# Fitting a nanobody to a greasy helix on a flavodoxin-like protein

A helix lined with aromatic and aliphatic side chains poses an awkward chemical problem. It offers plenty of oily surface to bury, but few polar groups to hold a partner in one orientation. That was the site here, on a flavodoxin-like domain-containing protein from a Bacillota bacterium, and the binder was a 122-residue nanobody.

Target sequence: MSCGVVYFSRDNNTKAGAEYLASVKYAVLVRLVEEKPCSFLGGVWKALFRKASRLTGRPWEEVRDCEELYLLTPVWAGSSTPAMNAFLQKADFTGKLVTIITFQADPNLSGSSKTHAQIKAAVEQKGGRVAAAYACHGGGLGVFAGKDYIEEQIMRILQQANNTD

Starting nanobody: QVQLVESGGGLVQAGASLRLSCAASGSLLKSSDYLMGWYRQAPGKQRELVAAIYSADDSSNYADSVKGRFTISRDRAKNMVYLQMNSLKPEDTAVYYCNFQGYIKGRRWTSWGQGTQVTVSS

This is the structural model for those sequences.
């Protein structure tokens, strides 16, 4: 397996995108699961200060042999999520080409550029290269936008990647 | 549903201390899961987070620019939040706003105070 999809999701928007992407890319699908789930506001609290949560298992080992990674996360408080921060702190990205995909409730996708820069810096600091970063819309707070809507956005991303070559 | 009233601002010289107070009232304060904090806005700049406290465990966090100089605290019984500002610098000059953020029954609730001016002269 040379492709992996690593994601965190709370309201199923990111999950739907990750599952579809993994099916199309024939990727290993890795869900980030926090050891101690917290309230939504507890998660926003940590994200506001760029904290990391503790994860179950060793998700960085599940994608160790992947040459291509897709990292999928919601945007919280204009930042990455605590679960994704924990993965970024532990993973070694040496020899990996990374694509970043974020999901947010704001249809104008405000704050995505800051989040993309944060994740890109962390990946590069750990030896990886970032091929691209994309932002998706994922419905309101706690609201699932629908499978077809999310999958359409992933399809457009994959078409864009092919066309920029 | 949360009303916030700030006080304690003023004009001080560099190196001085001030204590800001925020009186909170309203039914959402009965929740055990909310954030309260202080933001500030200098002329021509965006409002920025200074310090916050999480109601569930009273943990606190600070912007890097104020760490070691400012302390946020609260009095649960009086629904008061305080910002102790020591070693004030001219760069701390701003309007300081108290903020409430709650997530209750799937809804996000946000309240702001009117602001209190802090001016630090050199």
């Amino acid at each position: 397996m040379s492709c992996g999809v690593v994601y965190f999701s709370r309201d199923n928007n990111t999950k739907a995108g990750a599952e579809y992407l993994a099916s199309v890319k024939y990727a290993v699908l890795v869900r980030l699961v926090e050891e101690k789930p917290c309230s939504f506001l507890g998660g926003v609290w940590k994200a506001l200060f760029r904290k990391a949560s503790r994860l179950t298992g060793r998700p960085w080992e599940e994608v160790r042999d992947c040459e291509e990674l897709y990292l999928l996360t919601p945007v919280w408080a204009g930042s990455s999520t605590p679960a994704m921060n924990a993965f970024l702190q532990k993973a070694d990205f040496t020899g990996k080409l990374v694509t970043i995909i974020t999901f947010q409730a704001d249809p104008n996708l405000s704050g995505s550029s800051k989040t993309h820069a944060q994740i890109k810096a962390a990946v590069e600091q750990k030896g990886g290269r970032v091929a691209a970063a994309y932002a998706c819309h994922g419905g309101g707070l706690g609201v699932f936008a629908g499978k077809d809507y999310i999958e359409e956005q992933i399809m457009r991303i994959l078409q864009q990647a092919n066309n920029t070559d | 549903q949360v009303q916030l009233v700030e006080s304690g601002g003023g004009l001080v010289q560099a190196g001085a201390s001030l204590r800001l107070s925020c009186a909170a009232s309203g039914s959402l304060l009965k929740s055990s899961d909310y954030l309260m904090g202080w933001y500030r806005q200098a002329p021509g700049k965006q409002r920025e987070l200074v310090a916050a406290i999480y109601s569930a465990d009273d943990s606190s966090n600070y912007a890097d620019s104020v760490k070691g100089r400012f302390t946020i605290s609260r009095d649960r019984a009086k629904n008061m939040v305080y910002l102790q500002m020591n070693s004030l610098k001219p760069e701390d000059t701003a309007v300081y706003y108290c903020n409430f953020q709650g997530y209750i029954k799937g809804r996000r609730w946000t309240s702001w105070g009117q602001g209190t001016q802090v001016t630090v002269s050199s």

Residues are numbered sequentially along each chain, without an antibody numbering scheme. The target's helical surface presented Phe40, Leu41, Gly42, Val44, Trp45, Leu48 and Phe49, with Ser39, Lys51 and Leu141 on nearby loops.

A script chose the swaps, all in the nanobody, and made each variant from the best design so far, called the baseline. Every structure, and every gain, loss or tie, was a computational estimate rather than a measurement.

## D33L

Asp33, in CDR1, hydrogen-bonded to the target's Ser39 and rested against its Leu41. Swapping it for leucine was predicted to be unfavorable for binding.

The variant had no reliable modelled pose, so its contacts could not be read. This spot at the end of the helix may have suited a small polar residue better than an oily one. Asp33 stayed.

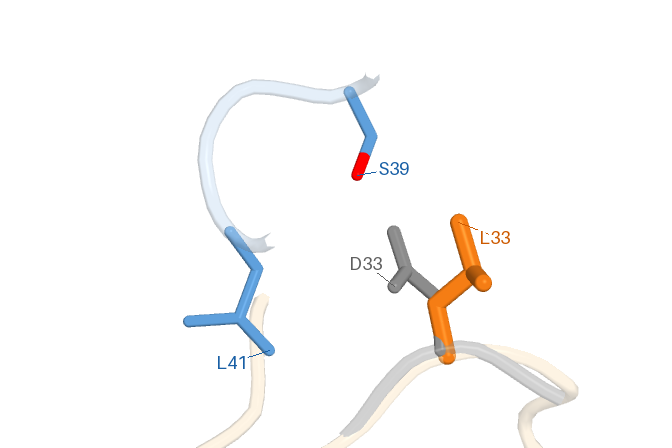
D33L overlaid on the baseline pose near Ser39 and Leu41, with the old side chain in gray, the new one in orange and target residues in blue. Only one of the repeated predictions is pictured each time, with dashes for its possible hydrogen bonds; only those that persist from model to model count as bonds in the text.

## A52S and G102W

Ala52, in CDR2, sat against the target's Trp45 and Phe49, while Gly102, in CDR3, only grazed its Leu41. Honestly, the double swap looked like a step backward in the predictions, and it was dropped.

No convincing pose emerged. Tryptophan could have crowded the interface or distorted a loop that relied on glycine's flexibility, but the two effects could not be separated.

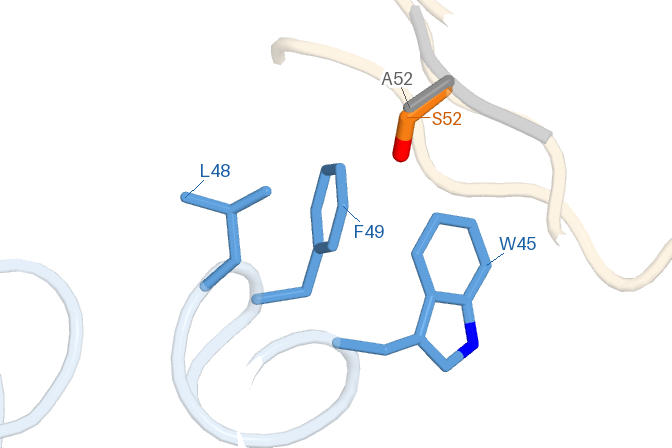
A52S overlaid on the baseline pose beside target Trp45, Leu48 and Phe49.

## S59G

Ser59, in CDR2, made a hydrogen bond to the target's Trp45. Its glycine variant was classed as neutral for predicted affinity, leaving the baseline unchanged.

Gly59 hardly reached the tryptophan. The binder's Leu35 also lost its packing on Leu41, and Ala52 its packing on Trp45. Apparently the serine's hydrogen bond was dispensable.

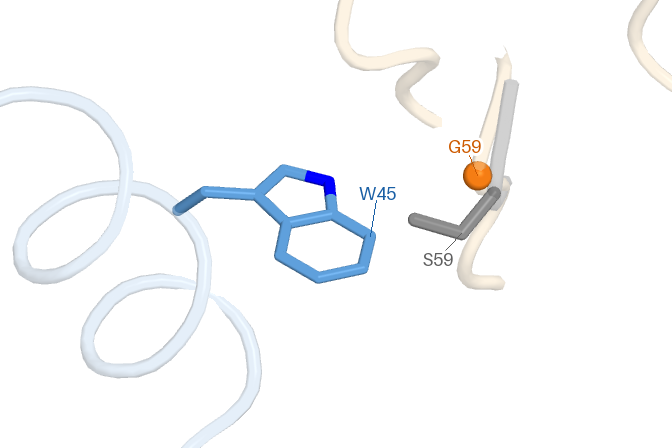
S59G next to the target's Trp45.

## I53L

Ile53, in CDR2, only brushed the target's Trp45. The swap to leucine came out as affinity-enhancing in the model and became the baseline.

Leu53 touched Trp45 just as lightly, but other contacts shifted. The binder's Leu35 gained target Val44 and its Arg108 gained Phe40, while Ser59 lost its hydrogen bond and Tyr103 left Phe40 and Leu141. Moving the side chain's branch point may have reseated the binder, although this mixed exchange did not clearly explain the gain.

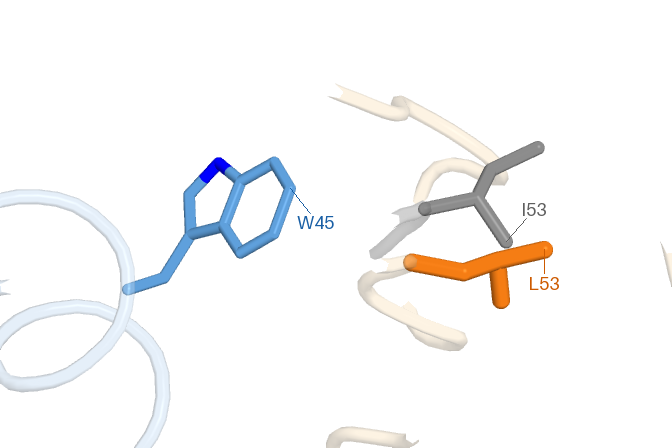
I53L with the target's Trp45.

## L35I and Q101I

Leu35, in CDR1, lay against the target's Val44 and Trp45, and Gln101, in CDR3, skimmed its Leu41 and Val44. With isoleucine at both positions, the nanobody was predicted to bind more tightly than the baseline, and both swaps were kept.

Ile35 added Leu41 to its partners, and Ile101 nestled against Phe40 and Leu41. Fuller hydrophobic coverage plausibly outweighed two costs: Asp33 slipped off Leu41, and the binder's Arg108 came near the target's like-charged Arg10. Neither swap could be credited alone.

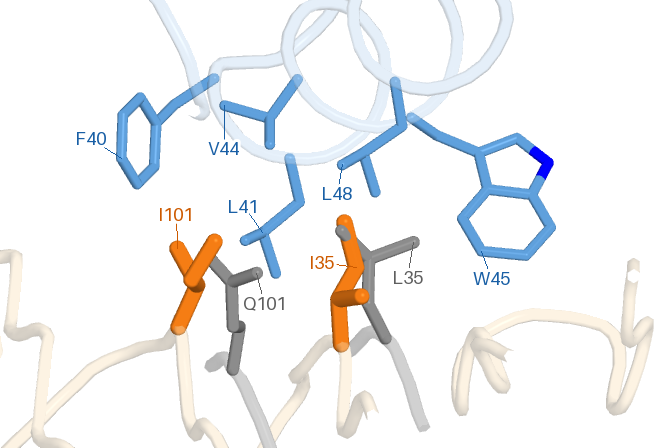
L35I and Q101I among target Phe40, Leu41, Val44, Trp45 and Leu48.

## L53I and K105R

Leu53 had only a glancing contact with the target's Trp45, and Lys105, in CDR3, had no lasting contact at all. Together the swaps were neutral for predicted binding and were not adopted.

Both new residues stayed similarly remote. Ile101 lost target Phe40, while Arg108 moved away from Arg10. Since restoring isoleucine showed no net cost here, leucine's earlier advantage may have depended on its surroundings.

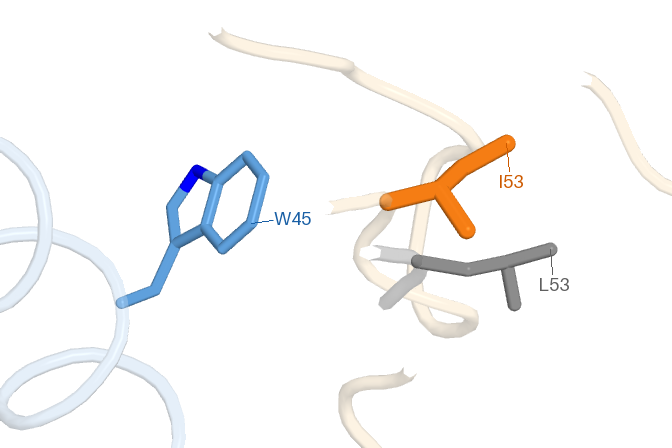
L53I beside the target's Trp45.

## D33M

By this point Asp33 merely grazed the target's Leu41. Methionine in its place honestly looked like a large step backward in predicted binding, so the aspartate remained.

As with leucine, no dependable pose was found. The Ser39 hydrogen bond was already absent from the baseline, so its loss could not explain both results. Aspartate may instead have supported CDR1's shape or favored an edge exposed to water.

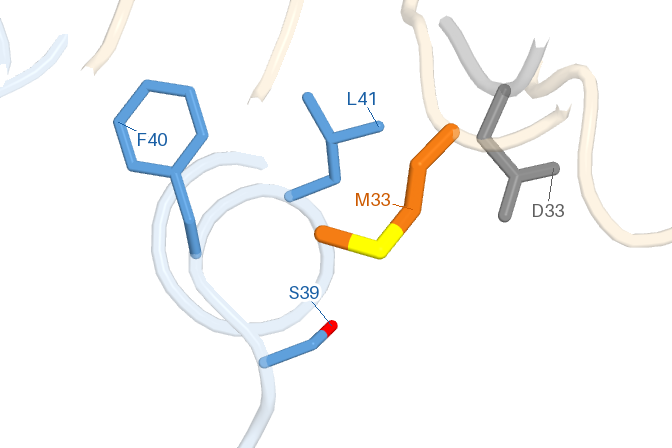
D33M overlaid on the baseline pose near target Ser39, Phe40 and Leu41.

## Y54I and R108M

Tyr54, in CDR2, covered the target's Leu41 and Trp45 and hydrogen-bonded to the Gly42 backbone. Arg108, in CDR3, leaned on target Phe40, Leu141 and Gly142, close to Arg10. The computed classification for the pair was affinity-neutral, and the baseline stood.

Ile54 kept the packing without the hydrogen bond. Met108 touched Val44 and Leu141, and Ile101 lost Phe40. Relief from charge repulsion may have offset the lost contacts.

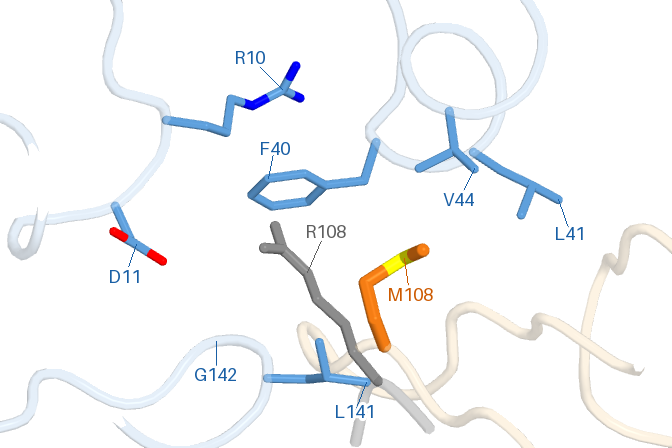
R108M with target Arg10, Asp11, Phe40, Leu41, Val44, Leu141 and Gly142.

## R108L and T110R

Arg108 still lay on the target's Phe40, Leu141 and Gly142, with its positive charge near Arg10. Thr110, also in CDR3, packed against Leu141. The model marked this pair of swaps as affinity-enhancing, and both entered the baseline.

Leu108 held Phe40 and Leu141 without bringing a charge, whereas Arg110 scarcely touched Leu141. Asp33 regained Leu41, and Ile101 lost Phe40. Removing the repulsion while keeping the oily contact was a plausible explanation, though neither swap was tested alone.

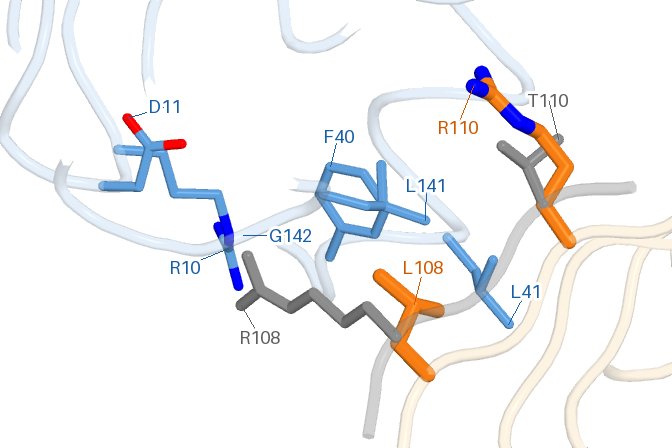
R108L and T110R near target Arg10, Asp11, Phe40, Leu41, Leu141 and Gly142.

## Y54R and G102D

Tyr54 lay across the target's Leu41, Gly42 and Trp45, with its hydrogen bond to the Gly42 backbone, and Gly102 just brushed Leu41. The doubly swapped nanobody was a looser predicted binder than the baseline and was set aside.

Arg54 retained only Trp45, and Asp102 stayed marginal. The binder's Asn61 lost Trp45, though Tyr103 gained Phe40. Two new charges beside an oily helix may have been costly to shield from water, or CDR3 may have missed its glycine.

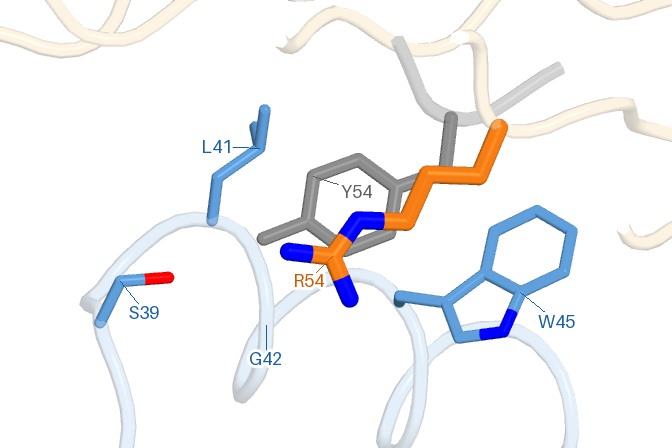
Y54R facing target Ser39, Leu41, Gly42 and Trp45.

## A52G and Y54L

Ala52 was tucked against the target's Trp45 and Phe49, while Tyr54 spanned its Leu41, Gly42 and Trp45. Shrinking both was predicted to be neutral for binding, so neither swap carried forward.

Gly52 barely reached either ring, and Leu54 held only Trp45. Asp33 lost Leu41 as Tyr103 gained Phe40. That left a sparser interface, and the contacts did not readily explain the tie.

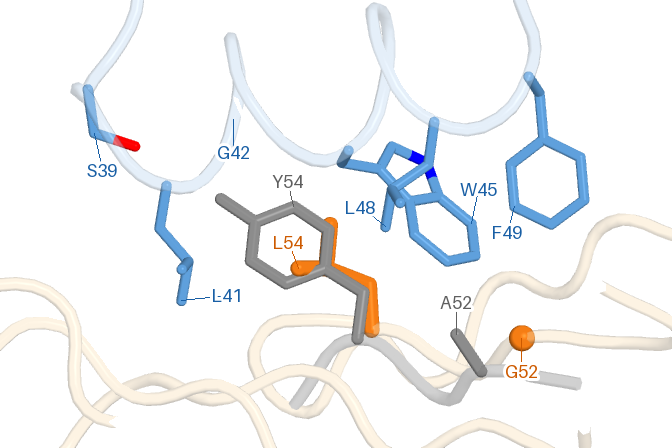
Y54L and A52G with target Ser39, Leu41, Gly42, Trp45, Leu48 and Phe49.

## Y34H and I35R

Tyr34, in CDR1, hardly touched the target's Leu41, while Ile35 now packed against its Leu41, Val44, Trp45 and Leu48. Honestly, this variant looked like a major setback in the predictions, and it was discarded.

The model found no trustworthy pose. Arg35 was the likelier cause, since it put a long, charged side chain at the center of a hydrophobic patch, but His34 could have contributed.

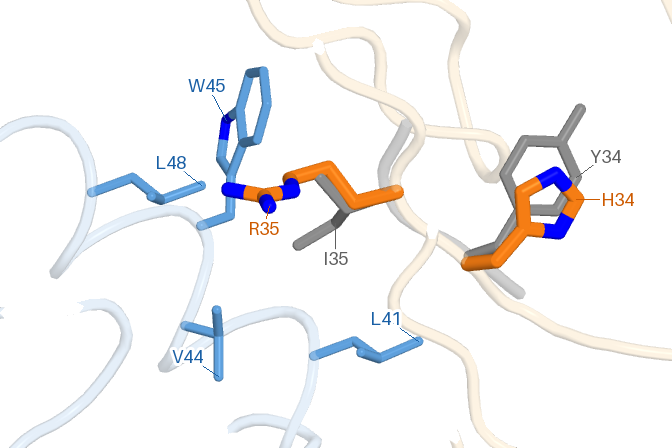
I35R and Y34H overlaid on the baseline pose at target Leu41, Val44, Trp45 and Leu48.

## Y54K and R110N

Tyr54 had its hydrogen bond to the target's Gly42 and its packing there and on Leu41 and Trp45. Arg110 only skimmed target Leu141. The variant was classed as affinity-neutral by computation, and the baseline held.

Lys54 kept only Trp45, presumably through its hydrocarbon stem, and Asn110 remained peripheral. Position 54 therefore seemed able to tolerate a positive charge, which cast more suspicion on G102D in the Y54R variant.

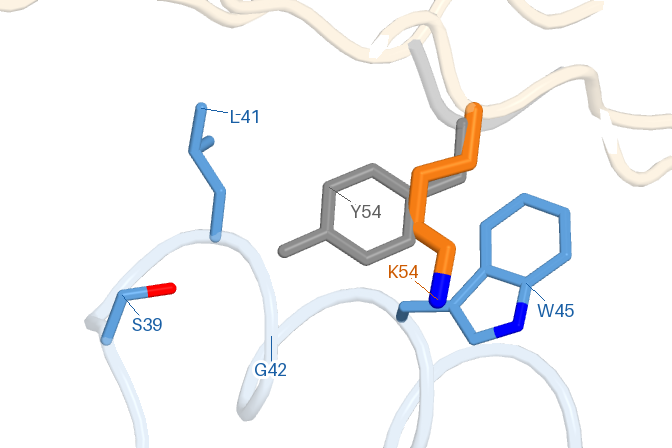
Y54K beside target Ser39, Leu41, Gly42 and Trp45.

## Y54F and L108G

Tyr54 bonded to the target's Gly42 backbone while covering the helix around it, and Leu108 rested on target Phe40 and Leu141. The predicted annotation for these swaps was affinity-neutral, and neither was kept.

Phe54 preserved the packing without the hydroxyl's bond. Gly108 formed a backbone-to-backbone hydrogen bond with Leu141. Tyr103 gained target Phe40 and Arg110 gained Ala77, while Asp33 lost Leu41. The new CDR3 contacts may have compensated for the missing leucine.

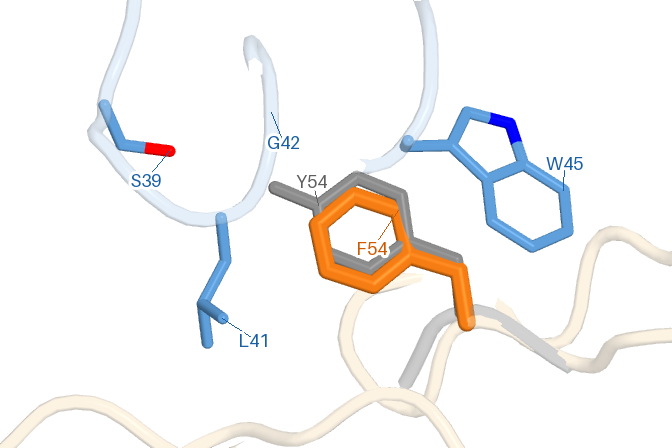
Y54F against target Ser39, Leu41, Gly42 and Trp45.

## A52S and N61D

Ala52 and Asn61, both in CDR2, packed against the target's Trp45 and Phe49. The resulting nanobody was modelled as a tighter binder than the baseline and replaced it.

Ser52 hydrogen-bonded to Trp45, with one bond involving backbone, and still touched Phe49. Asp61 kept both aromatic contacts and added a salt bridge to the target's Lys51. Ser59 gained packing on Trp45, while Ile35 lost Leu48.

These small polar groups probably helped by finding partners without giving up much packing, although their shares were unknown. The result also suggested that G102W had been the trouble in the earlier A52S variant.

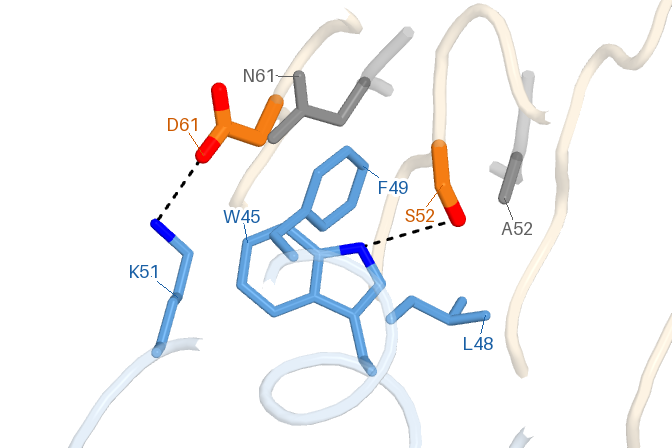
A52S and N61D with target Trp45, Leu48, Phe49 and Lys51.

## D61P

Asp61 sat against the target's Trp45 and Phe49 and paired with its Lys51. Swapping it for proline was predicted to be strongly unfavorable for binding, and Asp61 was retained.

No credible pose remained. Proline could not form the salt bridge, but asparagine had managed without one, so the ring's backbone restriction and missing amide hydrogen probably mattered too.

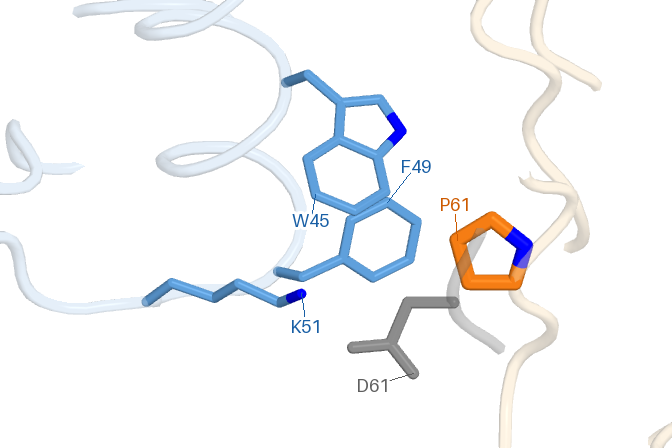
D61P overlaid on the baseline pose near target Trp45, Phe49 and Lys51.

## The final design and what the target wanted

The best design carried L35I, A52S, I53L, N61D, Q101I, R108L and T110R. It ranked far above the start in predicted binding, with a confidently modelled interface.

Final nanobody: QVQLVESGGGLVQAGASLRLSCAASGSLLKSSDYIMGWYRQAPGKQRELVASLYSADDSSDYADSVKGRFTISRDRAKNMVYLQMNSLKPEDTAVYYCNFIGYIKGRLWRSWGQGTQVTVSS

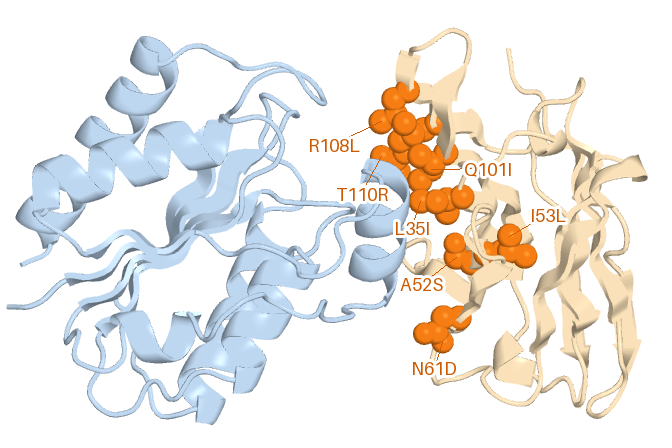
The final complex, with the target in pale blue, the nanobody in pale orange and side chains that differ from the start as orange spheres.

The predictions favored a hydrophobic center with small polar residues at its edges. The binder's Ile35 covered target Leu41, Val44 and Trp45, while framework Leu49, never varied, covered Leu48 and Phe49. In CDR3, Tyr103 met Leu41, and an uncharged Leu108 met Leu141 without repelling Arg10. Ile101 arrived in a favorable pair, though its packing did not persist.

Around the target's Trp45 and Phe49, the favored combination was a small hydrogen-bonding Ser52 and an acidic Asp61 reaching Lys51. Tyr54 made many contacts, yet several paired variants replaced it at no net predicted cost. Positions 59 and 110 also appeared forgiving.

The predictions argued against oily replacements for the binder's Asp33 and against proline at 61. On evidence from paired swaps only, they also discouraged burying a charge at 35 and replacing Gly102 with a bulky or acidic residue.